Designing a minibinder for a Streptomyces YrhB family protein

The target was a YrhB family protein from Streptomyces.

Target sequence: MIEESRARELAEEFAKGYSLEMEFAIMPRPPVRRGDIAYFGCQSATFLRTRNWRDMAVGGGPVAVNLVTGECRMLGADEAAEMEL

Starting minibinder sequence: SEEELRELEEEIEEEIERILRERGYDVSVRVKIRDRSDDEDPEYTIVIIIEVRKKNGSPAKEIPFIIFLLDLSEINEENLENLVDRIEEQALN

A model of the two together, with the target as the first chain:
Amino acid sequence: MIEESRARELAEEFAKGYSLEMEFAIMPRPPVRRGDIAYFGCQSATFLRTRNWRDMAVGGGPVAVNLVTGECRMLGADEAAEMEL
Amino acid sequence: SEEELRELEEEIEEEIERILRERGYDVSVRVKIRDRSDDEDPEYTIVIIIEVRKKNGSPAKEIPFIIFLLDLSEINEENLENLVDRIEEQALN
């Protein structure tokens, strides 16, 4: 199984490349772990730096990392809400 | 505390509803905040569900948003107006 620190690196790389218009960064707290999946919250890297609410991401994430395979995907808000993430 | 988060959820719901209704939308807003904070380092997940009601007999449409935020202390009227601008741009226009 992939260690949490490596999973975070994978999530960071995935989020950084996810959108051409907005760079996402991974939130600094531990992921929510459900079985073999780690869920990492993410937010606009610009917002995290500037704290300007006009730069905020209002969708996108969490990033799910499969701890067995290393596969990443971005959840939509519907799915995240249903999973109570 | 859970009670404080519920009060904040309701406050945010009411303020977003007020702003959107002033802009002409017929909406209901539900907010859920999950506390992901560590000792001195806050972190929160905020899910916002906006139900937009239509007059032409069409069903109401629910539009979800998810926000990961480091600090709830920045929530104020000005920042909520900026948040609503982002929400409106992404899904309501």
């Amino acid at each position: 199984m992939i260690e949490e620190s490596r999973a975070r690196e994978l999530a960071e790389e995935f989020a950084k490349g996810y959108s051409l218009e907005m760079e996402f960064a991974i939130m600094p707290r531990p992921p929510v772990r459900r079985g073999d999946i780690a869920y990492f919250g993410c937010q606009s890297a610009t917002f995290l730096r500037t704290r300007n609410w006009r730069d905020m991401a209002v969708g996108g994430g969490p990033v799910a990392v499969n701890l067995v395979t290393g596969e990443c995907r971005m959840l939509g808000a519907d799915e995240a809400a249903e999973m109570e993430l | 505390s859970e009670e404080e988060l519920r009060e904040l959820e309701e406050e945010i719901e009411e303020e977003i509803e007020r702003i959107l209704r002033e802009r002409g939308y017929d909406v209901s807003v539900r907010v859920k905040i999950r506390d992901r904070s560590d000792d001195e380092d806050p972190e929160y997940t905020i899910v916002i569900i906006i139900e937009v009601r239509k007059k032409n007999g069409s069903p109401a449409k629910e539009i979800p948003f998810i926000i990961f935020l480091l600090d709830l202390s920045e929530i104020n009227e000005e920042n909520l107006e900026n948040l609503v601008d982002r929400i409106e741009e992404q899904a309501l226009n």

All structures and binding outcomes described here come from computational predictions, not from measurements.

The first design changed binder Asn82 to Val, at a helix position that lay against target Trp53 and Arg54. It was predicted to bind better than the starting binder and became the template, the best design so far and the basis for further changes. Valine kept both neighbours, and a nonpolar side chain probably suited the indole ring and arginine's hydrocarbon stem better than an amide did.

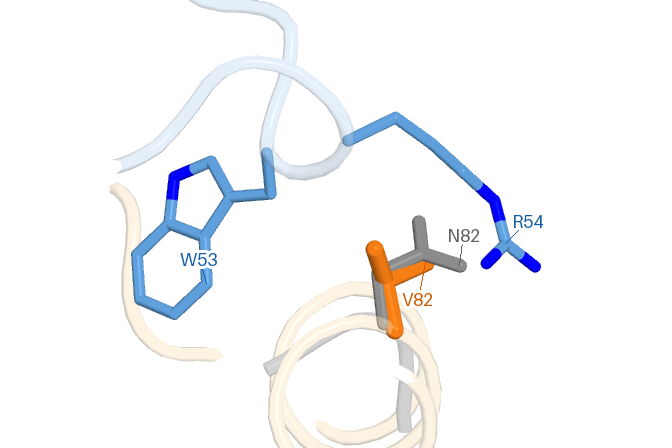
Binder Asn82 to Val beside target Trp53 and Arg54, with the old side chain gray, the new one orange and target residues blue. In every panel, a dashed line is a polar contact in that particular model; the description keeps to bonds found in a majority of the models.

Binder Leu70, in a loop touching target Met27, Pro28 and Leu48, was changed to Val. Predicted affinity was lower, and the template kept leucine. Valine only grazed target Met27 and Arg51, so it probably gave up nonpolar contact without offering anything in exchange.

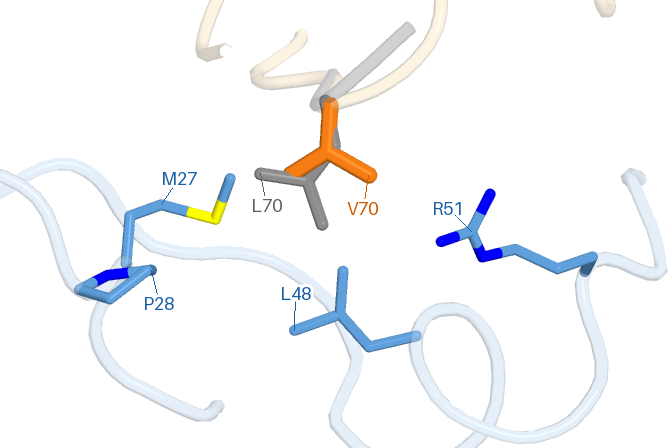
Binder Leu70 to Val, with target Met27, Pro28, Leu48 and Arg51.

The next design changed Asn79 to Tyr, where the binder's helix met target Trp53. It was predicted to bind more weakly and was set aside. Tyrosine reached further, adding target Met56 and Val58 and a hydrogen bond to the Ala57 backbone. However, binder Ile66 lost a backbone hydrogen bond and Ile67 lost its contacts, suggesting that the ring displaced the binder's interface strand.

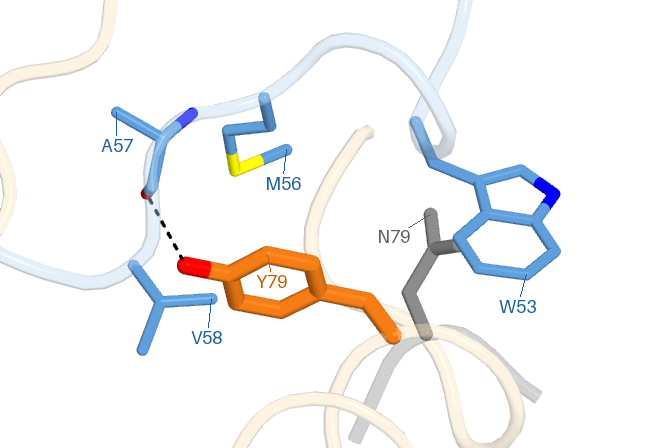
Binder Asn79 to Tyr, with the old binder overlaid on the new pose, near target Trp53, Met56, Ala57 and Val58.

On that strand, binder Phe68 was changed to Thr. Its ring had nestled among target Met27, Gly41, Cys42, Gly61 and Pro62, while its backbone hydrogen-bonded to Gln43. This design was predicted to bind far worse and was dropped. Threonine kept the Gln43 bond and added one to the Cys42 backbone, but rested only against Met27. Glycines leave room for a large ring, and threonine probably left that space unfilled.

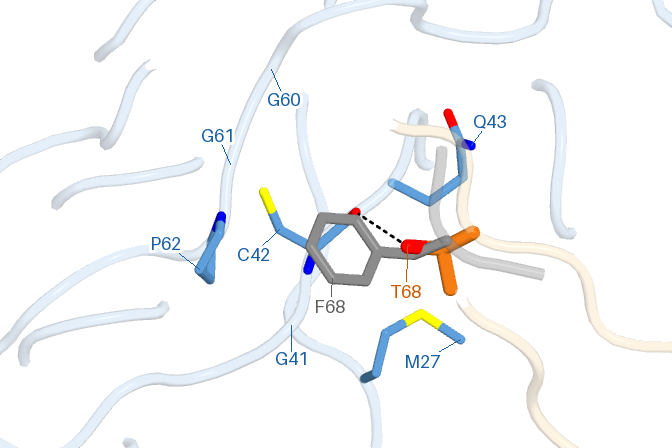
Binder Phe68 to Thr, with target Met27, Gly41, Cys42, Gln43, Gly60, Gly61 and Pro62.

Binder Glu43, a loop residue that touched target Met27 and Arg29 and hydrogen-bonded to the Arg29 backbone, was changed to Met. Predicted affinity was higher, and Met43 joined Val82 in the template. Methionine lost the hydrogen bond but kept both neighbours. An uncharged, flexible chain may fit this partly greasy surface better, although binder Arg36 also rearranged its contacts.

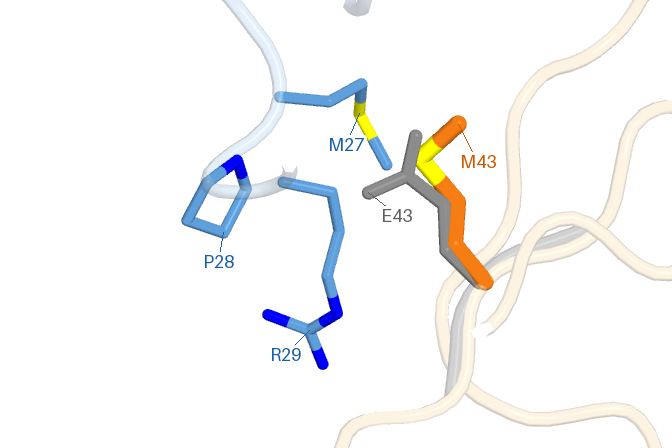
Binder Glu43 to Met, with target Met27, Pro28 and Arg29.

Another design changed Val47 to Leu, on a binder strand facing Ala81 in a target helix. Predicted affinity was about the same, so valine stayed. Leucine touched the same alanine, and its extra carbon apparently found nothing more to cover.

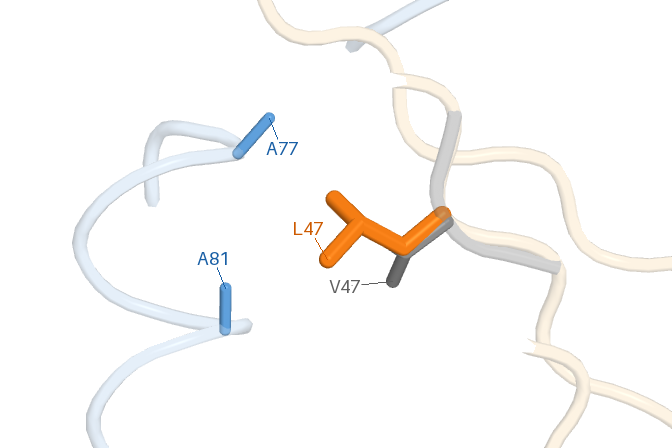
Binder Val47 to Leu, with target Ala77 and Ala81.

Two binder strand changes came together, Phe65 to Met and Ile67 to Ala. Phe65 had rested on target Val58, and Ile67 on Met56 and Val58. The pair was predicted to bind much more weakly and was not kept. Both new side chains barely reached the target. Uncovering its nonpolar loop was the likely cost, but the share of each change could not be separated.

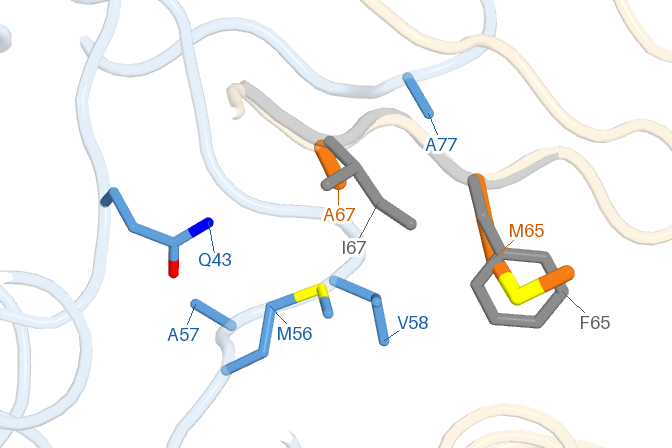
Binder Phe65 to Met and Ile67 to Ala, with target Gln43, Met56, Ala57, Val58 and Ala77.

Binder Phe65, against target Val58, was then changed to Trp alone. The design was predicted to bind worse, leaving the template as it was. Tryptophan retained Val58 and added target Gly59, so lost contact did not explain the result. Its larger ring may have fitted less comfortably.

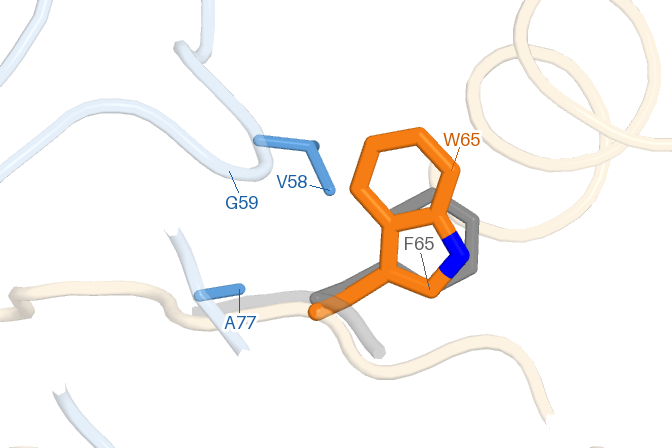
Binder Phe65 to Trp, with target Val58, Gly59 and Ala77.

The following design combined binder Pro42 to Asn with Phe65 to Tyr. The loop proline had made a backbone hydrogen bond to target Arg29, and the phenylalanine had touched target Val58. Predicted affinity was far lower, and neither change was kept. Both contacts survived, leaving the cause unclear. The loop may have loosened without proline, or tyrosine's hydroxyl may have been poorly accommodated.

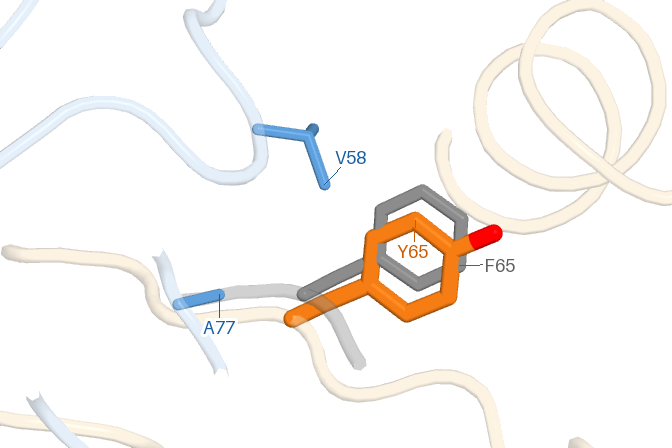
Binder Phe65 to Tyr, with target Val58 and Ala77.

Binder Leu83, on the helix face against target Trp53 and Val58, was changed to Glu. This was predicted to bind far worse, so leucine remained. Glutamate touched Trp53 and Met56 but lost Val58. Placing a charge among these nonpolar target residues probably meant shedding water with no salt bridge to compensate.

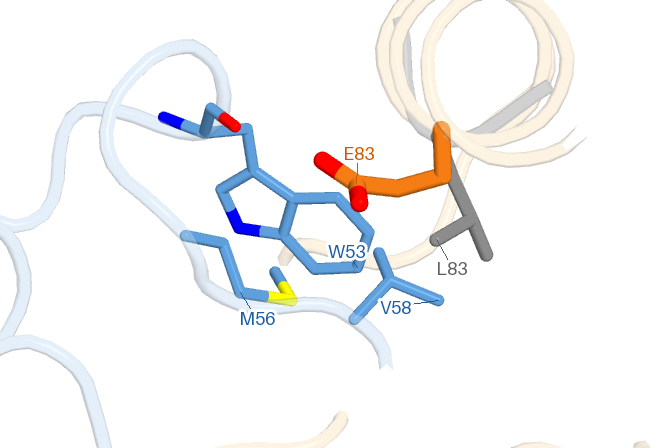
Binder Leu83 to Glu, with target Trp53, Met56 and Val58.

Next, binder Arg34 to Lys was paired with Leu70 to Asn. The arginine, on a strand, had touched target Glu84, and the leucine Met27 and Pro28. The design was predicted to bind about as well as the template and did not replace it. Lysine formed a salt bridge with Glu84, while asparagine lost Pro28 but hydrogen-bonded to target Arg51. These polar gains may have offset the lost packing, though neither change was tested alone.

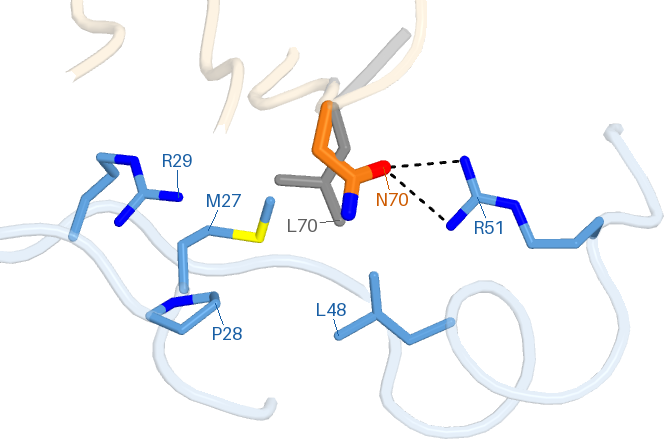
Binder Leu70 to Asn, with target Met27, Pro28, Arg29, Leu48 and Arg51.

Binder Ile66, a strand residue against target Ala77, was changed to Trp. Predicted affinity was much lower, and the change was discarded. Tryptophan left Ala77 for target Gly61, Pro62 and Leu85, and made a backbone hydrogen bond to Gln43. Binder Arg36, Asp38 and Thr45 lost contacts, suggesting that the bulky ring pushed the binder out of position.

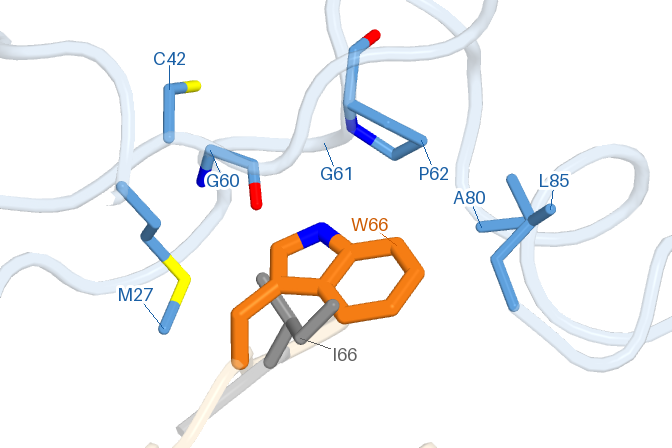
Binder Ile66 to Trp, with the old binder overlaid on the new pose, near target Met27, Cys42, Gly60, Gly61, Pro62, Ala80 and Leu85.

In the binder's helix, Arg86 was changed to Gln. Arginine had hydrogen-bonded to the backbone of target Arg54 and Met56 and lain along Arg54 and Val58. The design was predicted to bind more weakly and was not adopted. Only the Arg54 bond remained. Shorter and neutral, glutamine probably could not span the loop's backbone oxygens as arginine had.

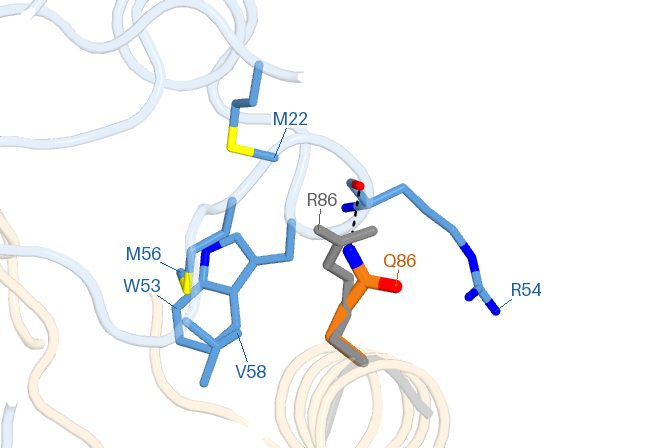
Binder Arg86 to Gln, with target Met22, Trp53, Arg54, Met56 and Val58.

A further design changed binder Phe65, the ring on target Val58, to Gly. Predicted affinity was lower, and phenylalanine stayed. Glycine scarcely touched target Val58 or Ala77. Since tryptophan had also fared worse, this position seemed to depend on a ring of the right size.

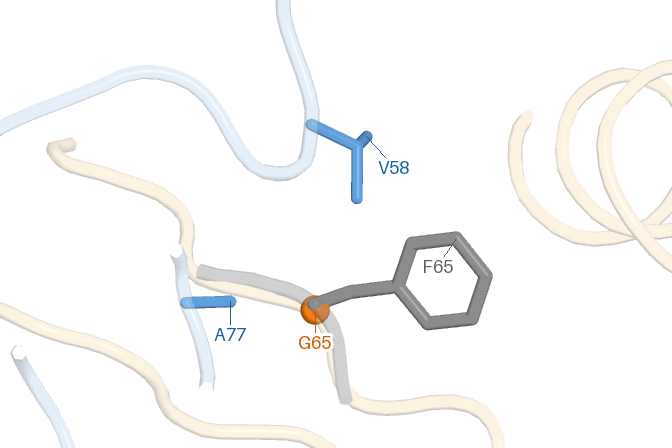
Binder Phe65 to Gly, with target Val58 and Ala77.

Binder Ile75 to Gln and Leu83 to Ile were made together. Ile75, in a loop, had touched target Trp53, and Leu83 both Trp53 and Val58. This combination was predicted to bind far worse and was dropped. Both positions kept their partners, and Ile83 added target Met56, but binder Glu74 lost its salt bridge to target Arg51 and its hydrogen bond to Trp53. Either change could have disturbed the fit around the tryptophan.

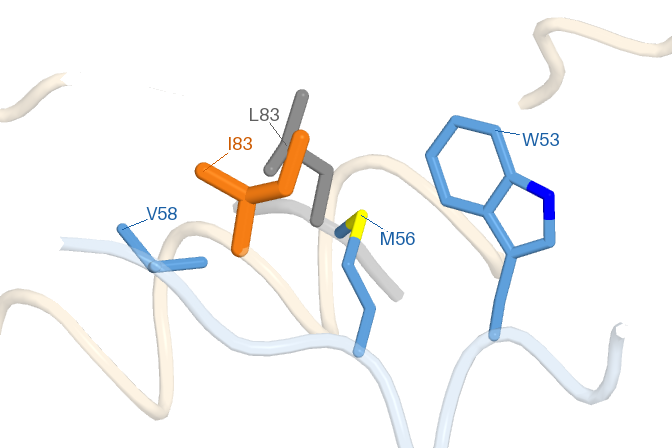
Binder Leu83 to Ile, with target Trp53, Met56 and Val58.

Binder Asp38, in a loop against target Pro30, was changed to Gln. Predicted affinity was essentially unchanged, and the template kept aspartate. Glutamine also touched Pro30, suggesting that the charge mattered little here.

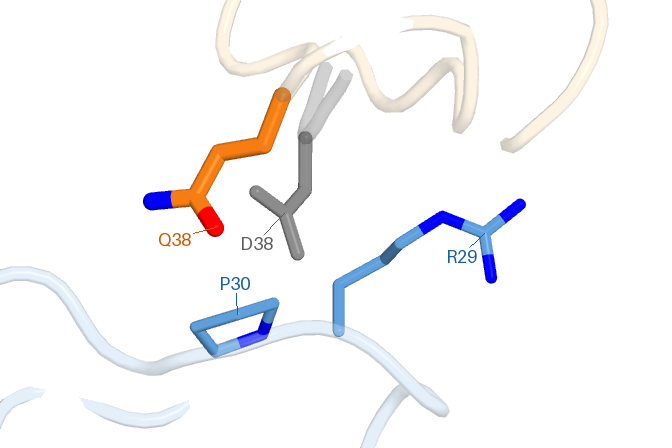
Binder Asp38 to Gln, with target Arg29 and Pro30.

Two binder helix changes followed, Arg86 to Lys and Gln90 to Lys. Arg86 had bonded to the backbone of target Arg54 and Met56 and touched Arg54 and Val58, while Gln90 had rested on Val58. The design was predicted to bind more tightly, and both lysines entered the template. Lys86 preserved arginine's bonds and contacts and also lay against Met56, whereas Lys90 only brushed Val58. A long, positive side chain seemed to suit position 86, but the gain could not be assigned to either lysine alone.

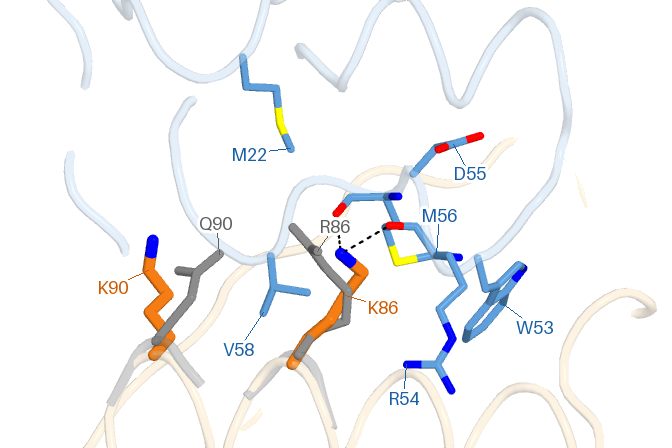
Binder Arg86 to Lys and Gln90 to Lys, with target Met22, Trp53, Arg54, Asp55, Met56 and Val58.

On this template, binder Leu70, touching target Met27 and Pro28, was changed to Glu. Predicted affinity stayed about level, so leucine was retained. Glutamate lost Pro28 but formed a salt bridge with target Arg51. As with asparagine, a polar bond apparently made up for lost packing, something valine could not offer.

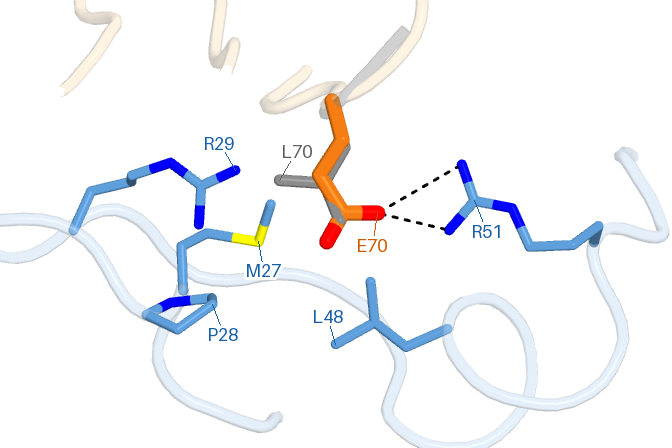
Binder Leu70 to Glu, with target Met27, Pro28, Arg29, Leu48 and Arg51.

Binder Ile66 to Trp was also made on this template, where isoleucine touched target Gly59 and Ala77 and shared a backbone hydrogen bond with Gly59. It was predicted to bind far more weakly and was not kept. Tryptophan held that bond and contacted target Gly61, Pro62, Ala77, Ala80, Ala81 and Leu85. Yet binder Phe68 lost target Gly61, and Arg36 and Thr45 again lost contacts, so the ring probably crowded out existing interactions.

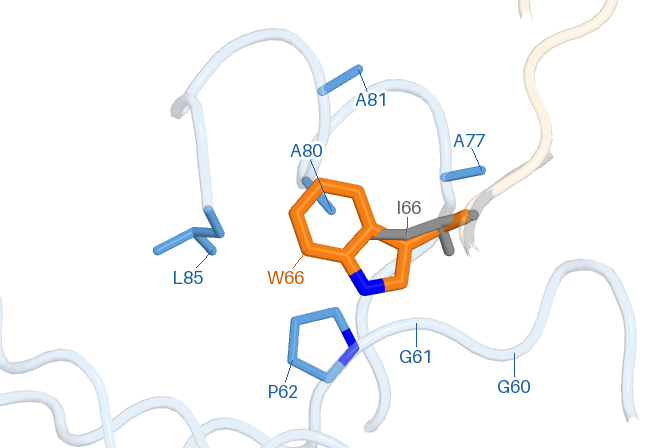
Binder Ile66 to Trp, with target Gly60, Gly61, Pro62, Ala77, Ala80, Ala81 and Leu85.

The best design overall carried Glu43 to Met, Asn82 to Val, Arg86 to Lys and Gln90 to Lys. It was predicted to bind far better than the starting binder, with a confidently modelled interface.

Final sequence: SEEELRELEEEIEEEIERILRERGYDVSVRVKIRDRSDDEDPMYTIVIIIEVRKKNGSPAKEIPFIIFLLDLSEINEENLEVLVDKIEEKALN

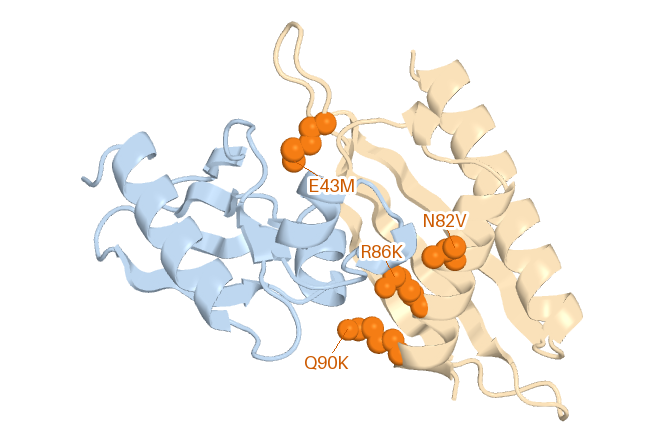
The final complex, with the target pale blue, the binder pale orange and side chains that differ from the start as orange spheres.

For this target, the predictions favor a binder strand with closely fitted nonpolar side chains: Phe68 in the space by target Gly41, Gly61 and Pro62, Ile66 against Ala77, and Phe65 on Val58. They also favor nonpolar cover around target Trp53 from binder Val82 and Leu83, methionine at binder position 43 beside target Met27, and a long, positive side chain at binder position 86 to reach the backbone of target Arg54 and Met56. Binder position 70 appears to accept either leucine or a polar partner for target Arg51, while positions 38 and 47 tolerated modest changes.

The predictions disfavor shrinking the binder's Phe65 or Phe68, shortening position 70 to valine or 86 to glutamine, and putting a negative charge at 83. They also disfavor tryptophan at binder positions 65 and 66 and tyrosine at 79, where larger rings touched more of the target yet lowered predicted affinity.